A phenylalanine on a loop of the target, a DUF6968 domain-containing protein from Pseudonocardiaceae, offered its aromatic ring at a site that also took in strands and a helix. The binder designed against it was a nanobody.

Target sequence: MDEHFPTEVVASRKLVGPNGPITVSIGRPRPFDETDPEGDHHCPVRIEGLEEDPVDLSVAGVDSLQALILALGAIGDRVGSARQDLSFLGRPELGLLASQRVSPESTVLSVRMSTA

Starting nanobody: QVQLVESGGGPVEAGGSLRLSCAASGRFHISESFAWFRQAPGKEREFLSVLAWNTGRTSIADSVKGRFTMSRDPAKITVYLQMNGLKPEDTAVYYCAAIIGYLIRKSGSPKYYDDWGQGTQVTVSS

In silico complex, binder last:
Amino acid sequence: MDEHFPTEVVASRKLVGPNGPITVSIGRPRPFDETDPEGDHHCPVRIEGLEEDPVDLSVAGVDSLQALILALGAIGDRVGSARQDLSFLGRPELGLLASQRVSPESTVLSVRMSTA
Amino acid sequence: QVQLVESGGGPVEAGGSLRLSCAASGRFHISESFAWFRQAPGKEREFLSVLAWNTGRTSIADSVKGRFTMSRDPAKITVYLQMNGLKPEDTAVYYCAAIIGYLIRKSGSPKYYDDWGQGTQVTVSS
């Protein structure tokens, strides 16, 4: 059927959209080659409710930390690309990372969060 | 939102080689993956290869493994498909496609790719 998201969810967030609830989920990073635990990794991502079908994909990184960080960025970028009026806890600030390329080899990931 | 422009197609004799280019522009996400597909007349789009931009990891379809390779040039924001040992059955329109993220099991399914180029014709004569 689709790129199946593993059952082990590391973190998730529920958003409210114009067509109902949206759930973003991130799974545990795993090596691409399970026999090489020090090799490159992928971090699974699932987004439900944003599009007609769930989005299941992974994000590659040179190690588990990079894969995880970049997966958080991909969630934010994918949600932002849909250009829907979304909210989190009644506010338009979704608390998701946004990426910005600052040079051919450098990207900034940023988030604005309520701390009150 | 990424714009994709393929080039490098054309006529080639059987046994020959071509390198296709796909230049990417517009809004470019760090986690983008790029794929090559082809479509022969009367057939569905066939997956050839995918590359994860941020790591350079590639996967090649079994049908062309050993003849085709995918690569990138970060300075030009361009991916390539090197095609060697071309056969008349490789005649098709070749497409570049892009998605945020990487599809482990579903890279071969065109419906998951958000952005597509217009295609470049490759014609292999016998």

Every structure and every effect on binding described here came from computation, and none was measured. Residues are numbered sequentially along each chain, not by an antibody scheme.

In the starting model, the nanobody's CDR2 loop lay against target Phe32, Asp40 and Ala60. CDR3 met the target strand around Ser58 and reached the helix at Arg78, while CDR1 touched that helix at Asp77. Each step made replacements in the baseline, meaning the best binder so far.

The first step changed arginine 57 to asparagine and tyrosine 112 to histidine, and it ranked worse. In CDR2, Arg57 had rested on target Phe32 and formed a salt bridge with target Asp40. Asparagine kept the ring contact but offered the acid only a neutral hydrogen bond. In CDR3, Tyr112 had no steady partner, and histidine merely grazed target Arg78. The lost charge pair was a plausible cause, though the replacements were not separated.

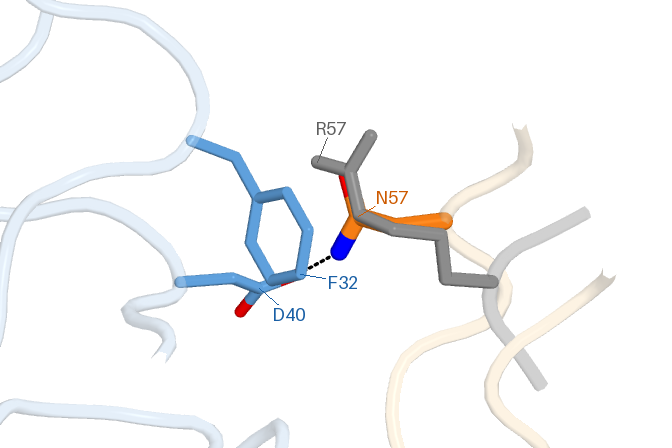
Arginine 57 to asparagine, with the old side chain gray, the new one orange, and target Phe32 and Asp40 blue. These views use one predicted model apiece and draw its polar contacts as dashes; a bond that most other predictions lack is treated as absent in the text.

Changing arginine 57 to tyrosine alone came out behind in the prediction. Tyrosine still lay against target Phe32, but the salt bridge to Asp40 disappeared, as did binder Ile100's contact with target Arg78. Aromatic packing apparently could not stand in for a positive charge beside the acid.

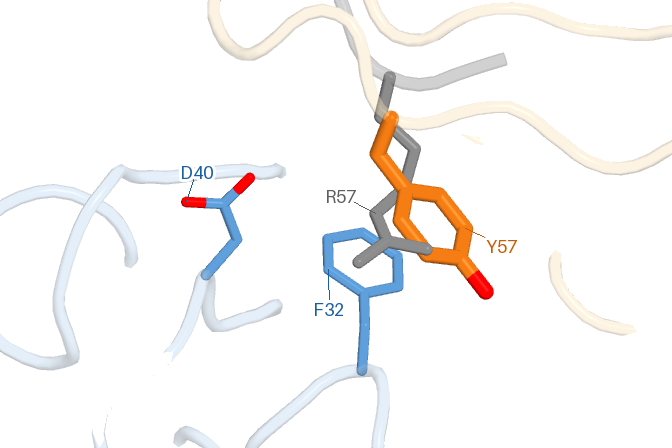
Arginine 57 to tyrosine, beside target Phe32 and Asp40.

Glycine 101 to methionine, together with tyrosine 112 to arginine, ranked far worse. Binder Gly101 had lightly touched target Leu57, Ser58 and Val59. The variant could not be placed reliably, so its contacts were unknown. A long side chain may have lacked room where glycine approached the strand, but the arginine could also have contributed.

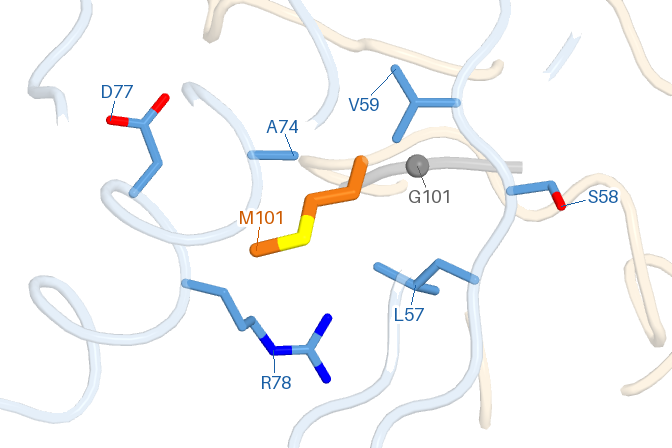
Glycine 101 to methionine, with target Leu57, Ser58, Val59 and helix residues including Ala74.

Asparagine 54 to aspartate with glycine 101 to leucine was expected to hurt greatly. Binder Asn54 had hydrogen-bonded to the backbone of target Ala60 and touched target Leu70. Again no trustworthy arrangement emerged. Aspartate lacks the amide's hydrogen-bond donor and leucine needs far more space than glycine, so either might have disturbed the fit.

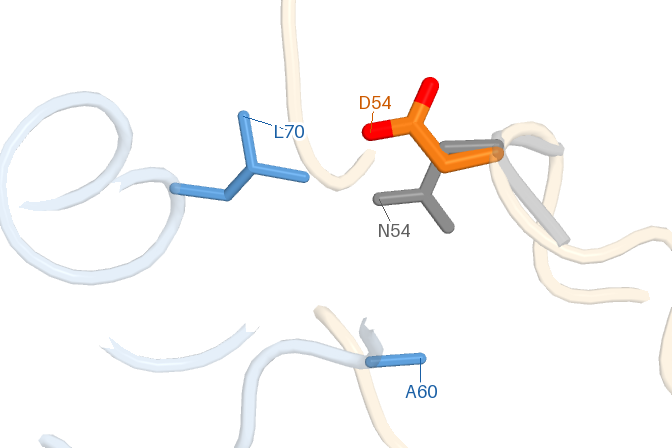
Asparagine 54 to aspartate, laid onto the baseline's pose near target Ala60 and Leu70.

The next step took arginine 57 to serine and tyrosine 102 to arginine, and ranked worse. Both original side chains had touched target Phe32, and neither new one did. Ser57 found no steady partner, while Arg102 kept the backbone hydrogen bond to target Ser58, which needs no particular side chain. The binder shifted, and its Thr55 left target Ala60 and Gly61. Uncovering the ring and losing the salt bridge were both likely costs.

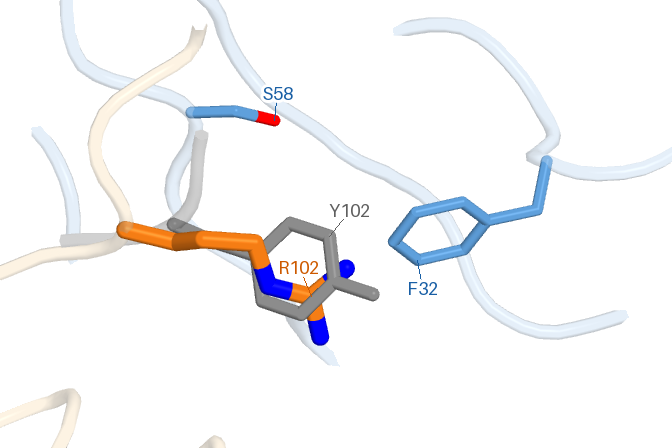
Tyrosine 102 to arginine, with target Phe32 and Ser58.

Arginine 57 to valine, on its own, came out far behind in the prediction. No dependable pose remained to compare with arginine's hold on target Phe32 and Asp40. Short, branched and uncharged, valine presumably supplied neither the reach nor the charge that suited this position.

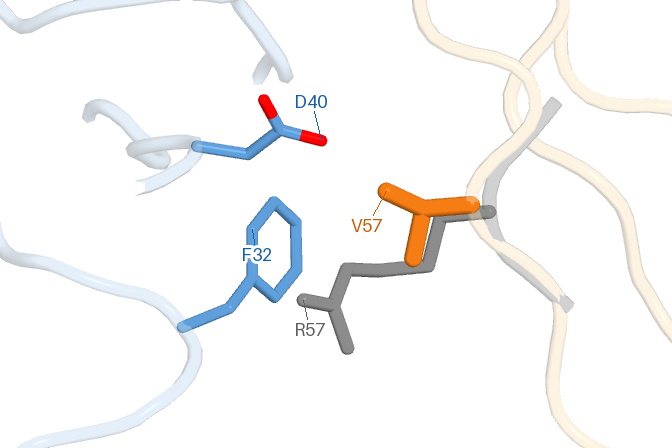
Arginine 57 to valine, near target Phe32 and Asp40.

Glycine 101 to proline with leucine 103 to isoleucine was expected to hurt. Proline pressed against target Leu57, Val59 and Ala74, and isoleucine kept leucine's contact with target Leu57. However, binder Ile100 lost its packing on target Ala74 and Asp77, and binder His29 its packing on Asp77. Filling the space at position 101 may have pushed neighbours off the helix.

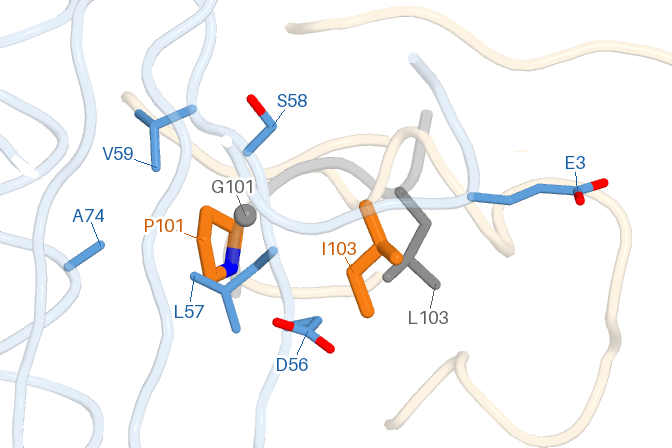
Glycine 101 to proline and leucine 103 to isoleucine, with target Leu57, Val59 and Ala74.

Threonine 55 to valine with tyrosine 102 to phenylalanine ranked better and became the baseline. Binder Val55 kept threonine's contacts with target Ala60 and Gly61 and added Phe32, Asp40 and Val62. Binder Phe102 retained the ring contact and backbone bond, and also packed against target His42 and Ser58. As the pose shifted, binder Ile104 gained a backbone hydrogen bond with target Asp56. Each replacement removed a hydroxyl, which may have made close packing easier, but neither could be credited alone.

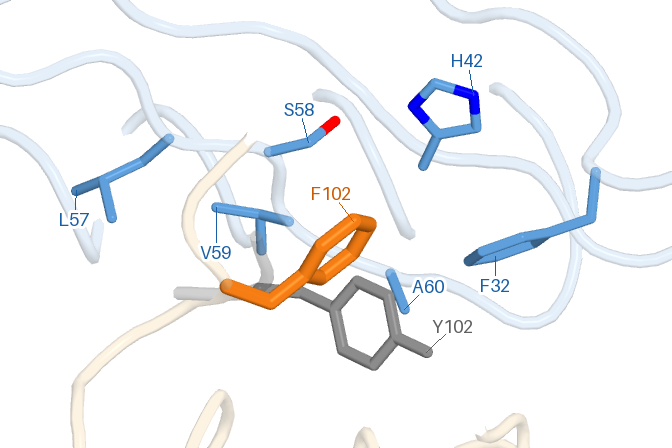
Tyrosine 102 to phenylalanine, among target Phe32, His42 and Ser58.

Phenylalanine 28 to glutamine with tyrosine 112 to asparagine came out behind this new baseline in the prediction. In CDR1, Phe28 had packed and made a backbone hydrogen bond with target Arg101, which glutamine only brushed. Binder Tyr112 by now lay against target Val55 and had a backbone hydrogen bond with target Arg78, whereas asparagine held neither. The pose moved, and binder Ile104 lost target Asp56 and Leu57. The smaller amides seemed poor substitutes for broad rings.

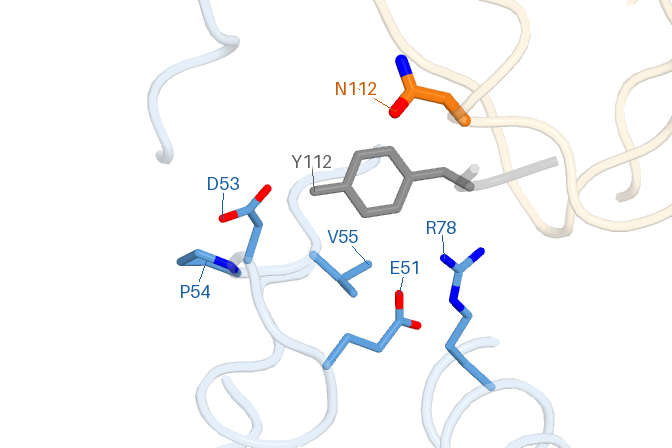
Tyrosine 112 to asparagine, near target Val55 and Arg78.

Changing valine 55 to lysine and tyrosine 112 to histidine ranked far worse. Lysine made a salt bridge with target Asp40 but gave up valine's packing, and histidine kept the bond with target Arg78 while leaving target Val55. Binder Phe28, His29 and Asn54 also lost hydrogen bonds. A new charge pair apparently could not repay so much disruption.

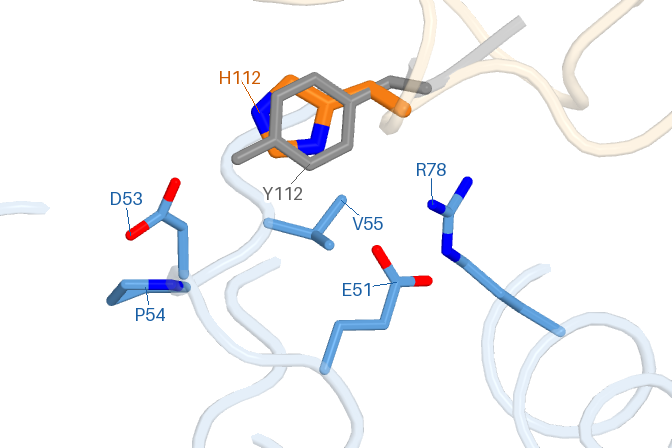
Tyrosine 112 to histidine, near target Val55 and Arg78.

Tyrosine 112 to phenylalanine with aspartate 114 to isoleucine was expected to hurt. Phenylalanine lost target Val55 and only skimmed target Arg78. Binder Asp114 had formed a salt bridge with that arginine, which isoleucine replaced with simple packing. Depriving the arginine of its acidic partner was a reasonable explanation, although this step could not establish it.

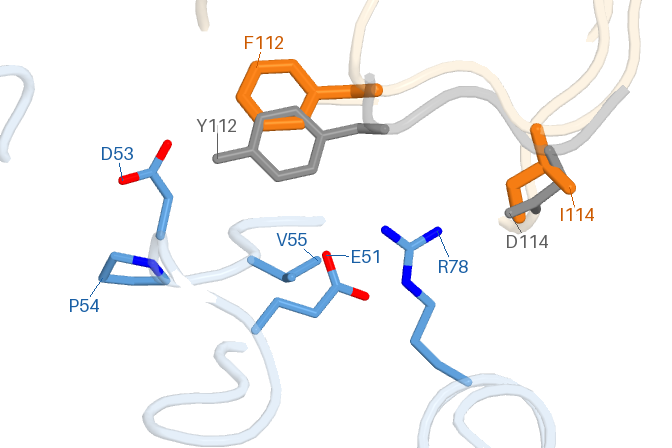
Tyrosine 112 to phenylalanine and aspartate 114 to isoleucine, with target Val55 and Arg78.

Phenylalanine 102 to leucine with arginine 105 to alanine ranked about the same, so the baseline stood. Leucine kept target Phe32 and the backbone bond to Ser58, losing His42 but reaching Met1. Binder Arg105 had formed salt bridges with target Asp2 and Asp56 while sitting near the like charge of target Arg46; alanine simply touched target Glu3. Relief from repulsion may have offset the lost attractions.

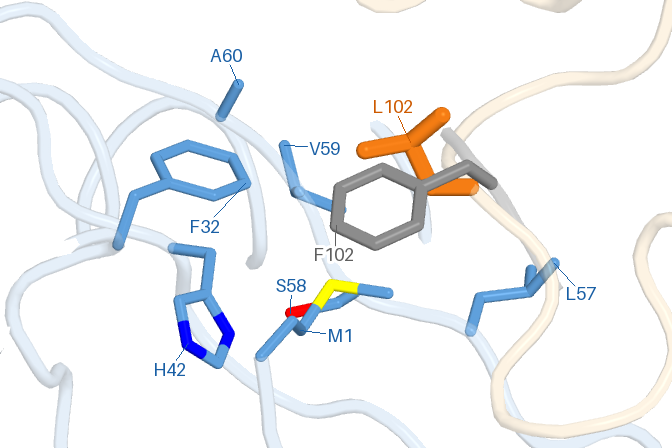
Phenylalanine 102 to leucine, among target Met1, Phe32, His42 and Ser58.

Lysine 106 to threonine came out ahead in the prediction and was carried forward. This CDR3 lysine had made a salt bridge with target Asp53, whereas threonine had no lasting contact. The contacts did not explain the gain, although exposed salt bridges often contribute little because water competes for both charges.

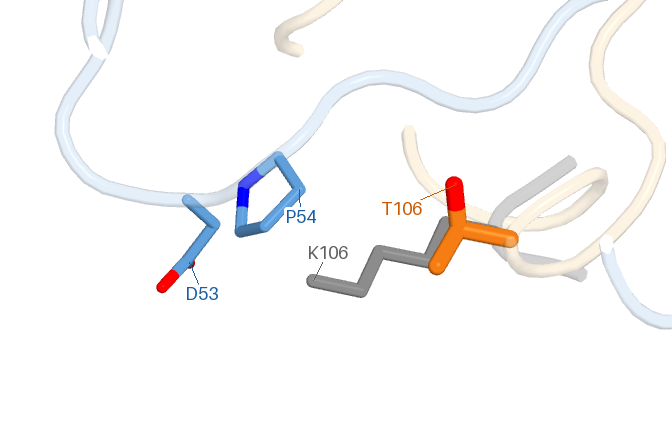
Lysine 106 to threonine, beside target Asp53 and Pro54.

Isoleucine 99 to arginine with serine 109 to aspartate was expected to hurt badly. In CDR3, Ile99 had packed against target Leu57, but arginine scarcely reached it or Asp56. Position 109 had no steady contact before or after. The binder shifted, and its Ile104 lost the backbone bond with target Asp56. Weaker packing along the strand, or an indirect effect of the new acid, might have been responsible.

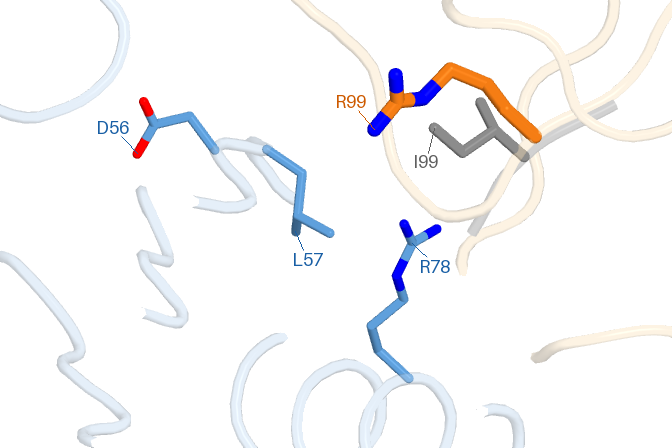
Isoleucine 99 to arginine, with target Asp56, Leu57 and Arg78.

Alanine 52 to isoleucine with isoleucine 99 to arginine came out about level and was not kept. In CDR2, Ala52 had only grazed target Ala60, while isoleucine reached target Phe32. Arg99 again made little contact, and the pose shifted, with binder Leu103 leaving target Leu57. Compared with the previous step, either Ile52 compensated for the arginine or Asp109 had caused much of the damage.

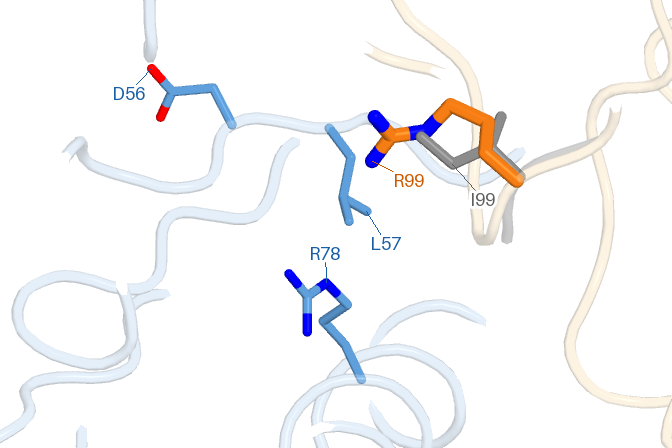
Isoleucine 99 to arginine, beside target Asp56, Leu57 and Arg78.

Leucine 103 to asparagine with aspartate 114 to glutamate ranked far worse. Asparagine traded leucine's packing on target Leu57 for a hydrogen bond to the backbone of target Asp56, and binder Ile104 lost its own bond there. Glutamate preserved the salt bridge with target Arg78. Suspicion therefore fell mainly on the lost hydrophobic contact, though the longer acid was not tested alone.

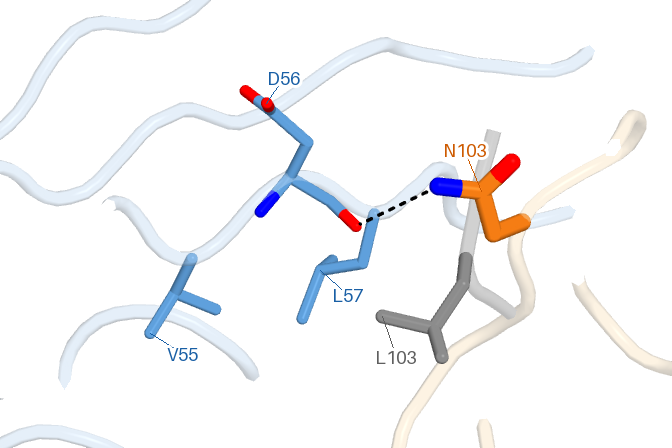
Leucine 103 to asparagine, along target Val55, Asp56 and Leu57.

Glutamate 32 to tyrosine with alanine 52 to isoleucine was expected to help, and both joined the baseline. Binder Ile52 again reached target Phe32, while binder position 32, in CDR1, had no steady contact in either form. Elsewhere, binder Phe28 and Trp53 engaged target Pro104 and binder Ile30 met target Ser106, although some packing on target Val62 and Asp56 was lost. Better coverage of the target's ring was a plausible benefit, but the tyrosine might have helped indirectly by reshaping its loop.

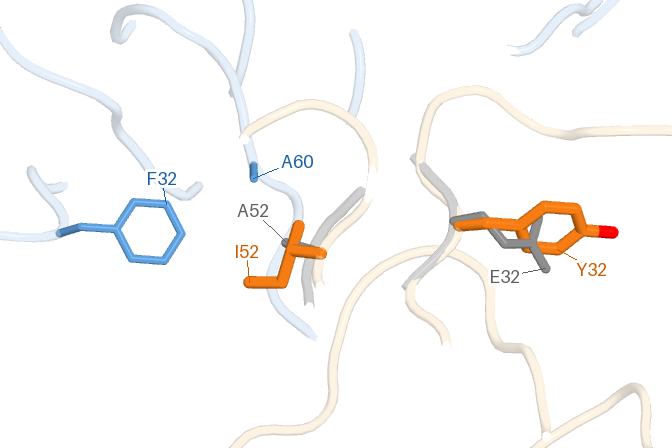
Alanine 52 to isoleucine and glutamate 32 to tyrosine, with target Phe32 and Ala60.

Tyrosine 112 to phenylalanine alone ranked about the same, and tyrosine stayed. Either ring lay against target Val55, and phenylalanine also made a backbone hydrogen bond with target Arg78. The hydroxyl seemed dispensable. This pointed to the loss of binder Asp114 as the cost when the two were replaced together, although the baseline had since changed.

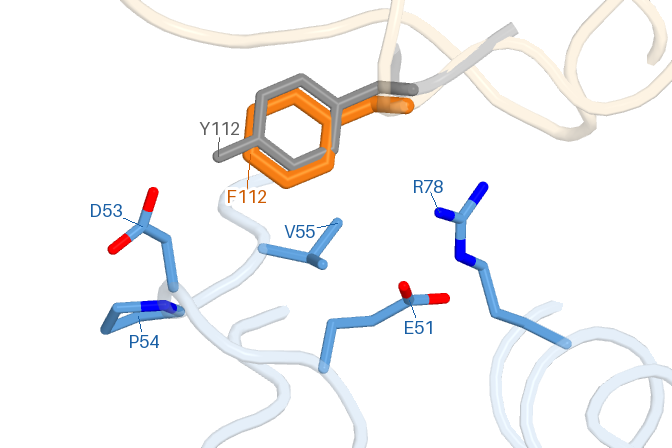
Tyrosine 112 to phenylalanine, near target Val55 and Arg78.

The best design overall carried glutamate 32 to tyrosine, alanine 52 to isoleucine, threonine 55 to valine, tyrosine 102 to phenylalanine and lysine 106 to threonine. It ranked far better than the start, and its interface was predicted with confidence.

Final nanobody: QVQLVESGGGPVEAGGSLRLSCAASGRFHISYSFAWFRQAPGKEREFLSVLIWNVGRTSIADSVKGRFTMSRDPAKITVYLQMNGLKPEDTAVYYCAAIIGFLIRTSGSPKYYDDWGQGTQVTVSS

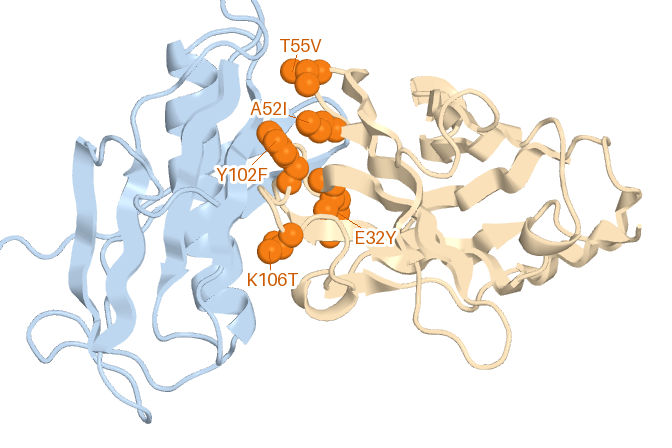
The whole final complex, with the target pale blue, the binder pale orange and the side chains that differ from the start as orange spheres.

The predictions favored a binder that covered target Phe32 and the nearby strand with nonpolar side chains: isoleucine at 52, valine at 55 and phenylalanine at 102, each adopted as part of a pair, with leucine apparently tolerated at 102. The clearest preference was for binder Arg57, which both touched that ring and paired with target Asp40. Along the strand, the favored designs kept the backbone bond from position 102 to target Ser58, hydrophobic residues at 99 and 103 against target Leu57, and tyrosine or phenylalanine at 112 against target Val55. They also kept binder Asp114 opposite target Arg78 and binder Phe28 on the target's far loop.

The predictions argued against removing Arg57 and, less certainly because the replacements came in pairs, against enlarging Gly101 or putting lysine at 55 or asparagine at 103. They also preferred threonine to a salt-bridging lysine at 106, so a charge pair was not in itself a reason to keep a residue.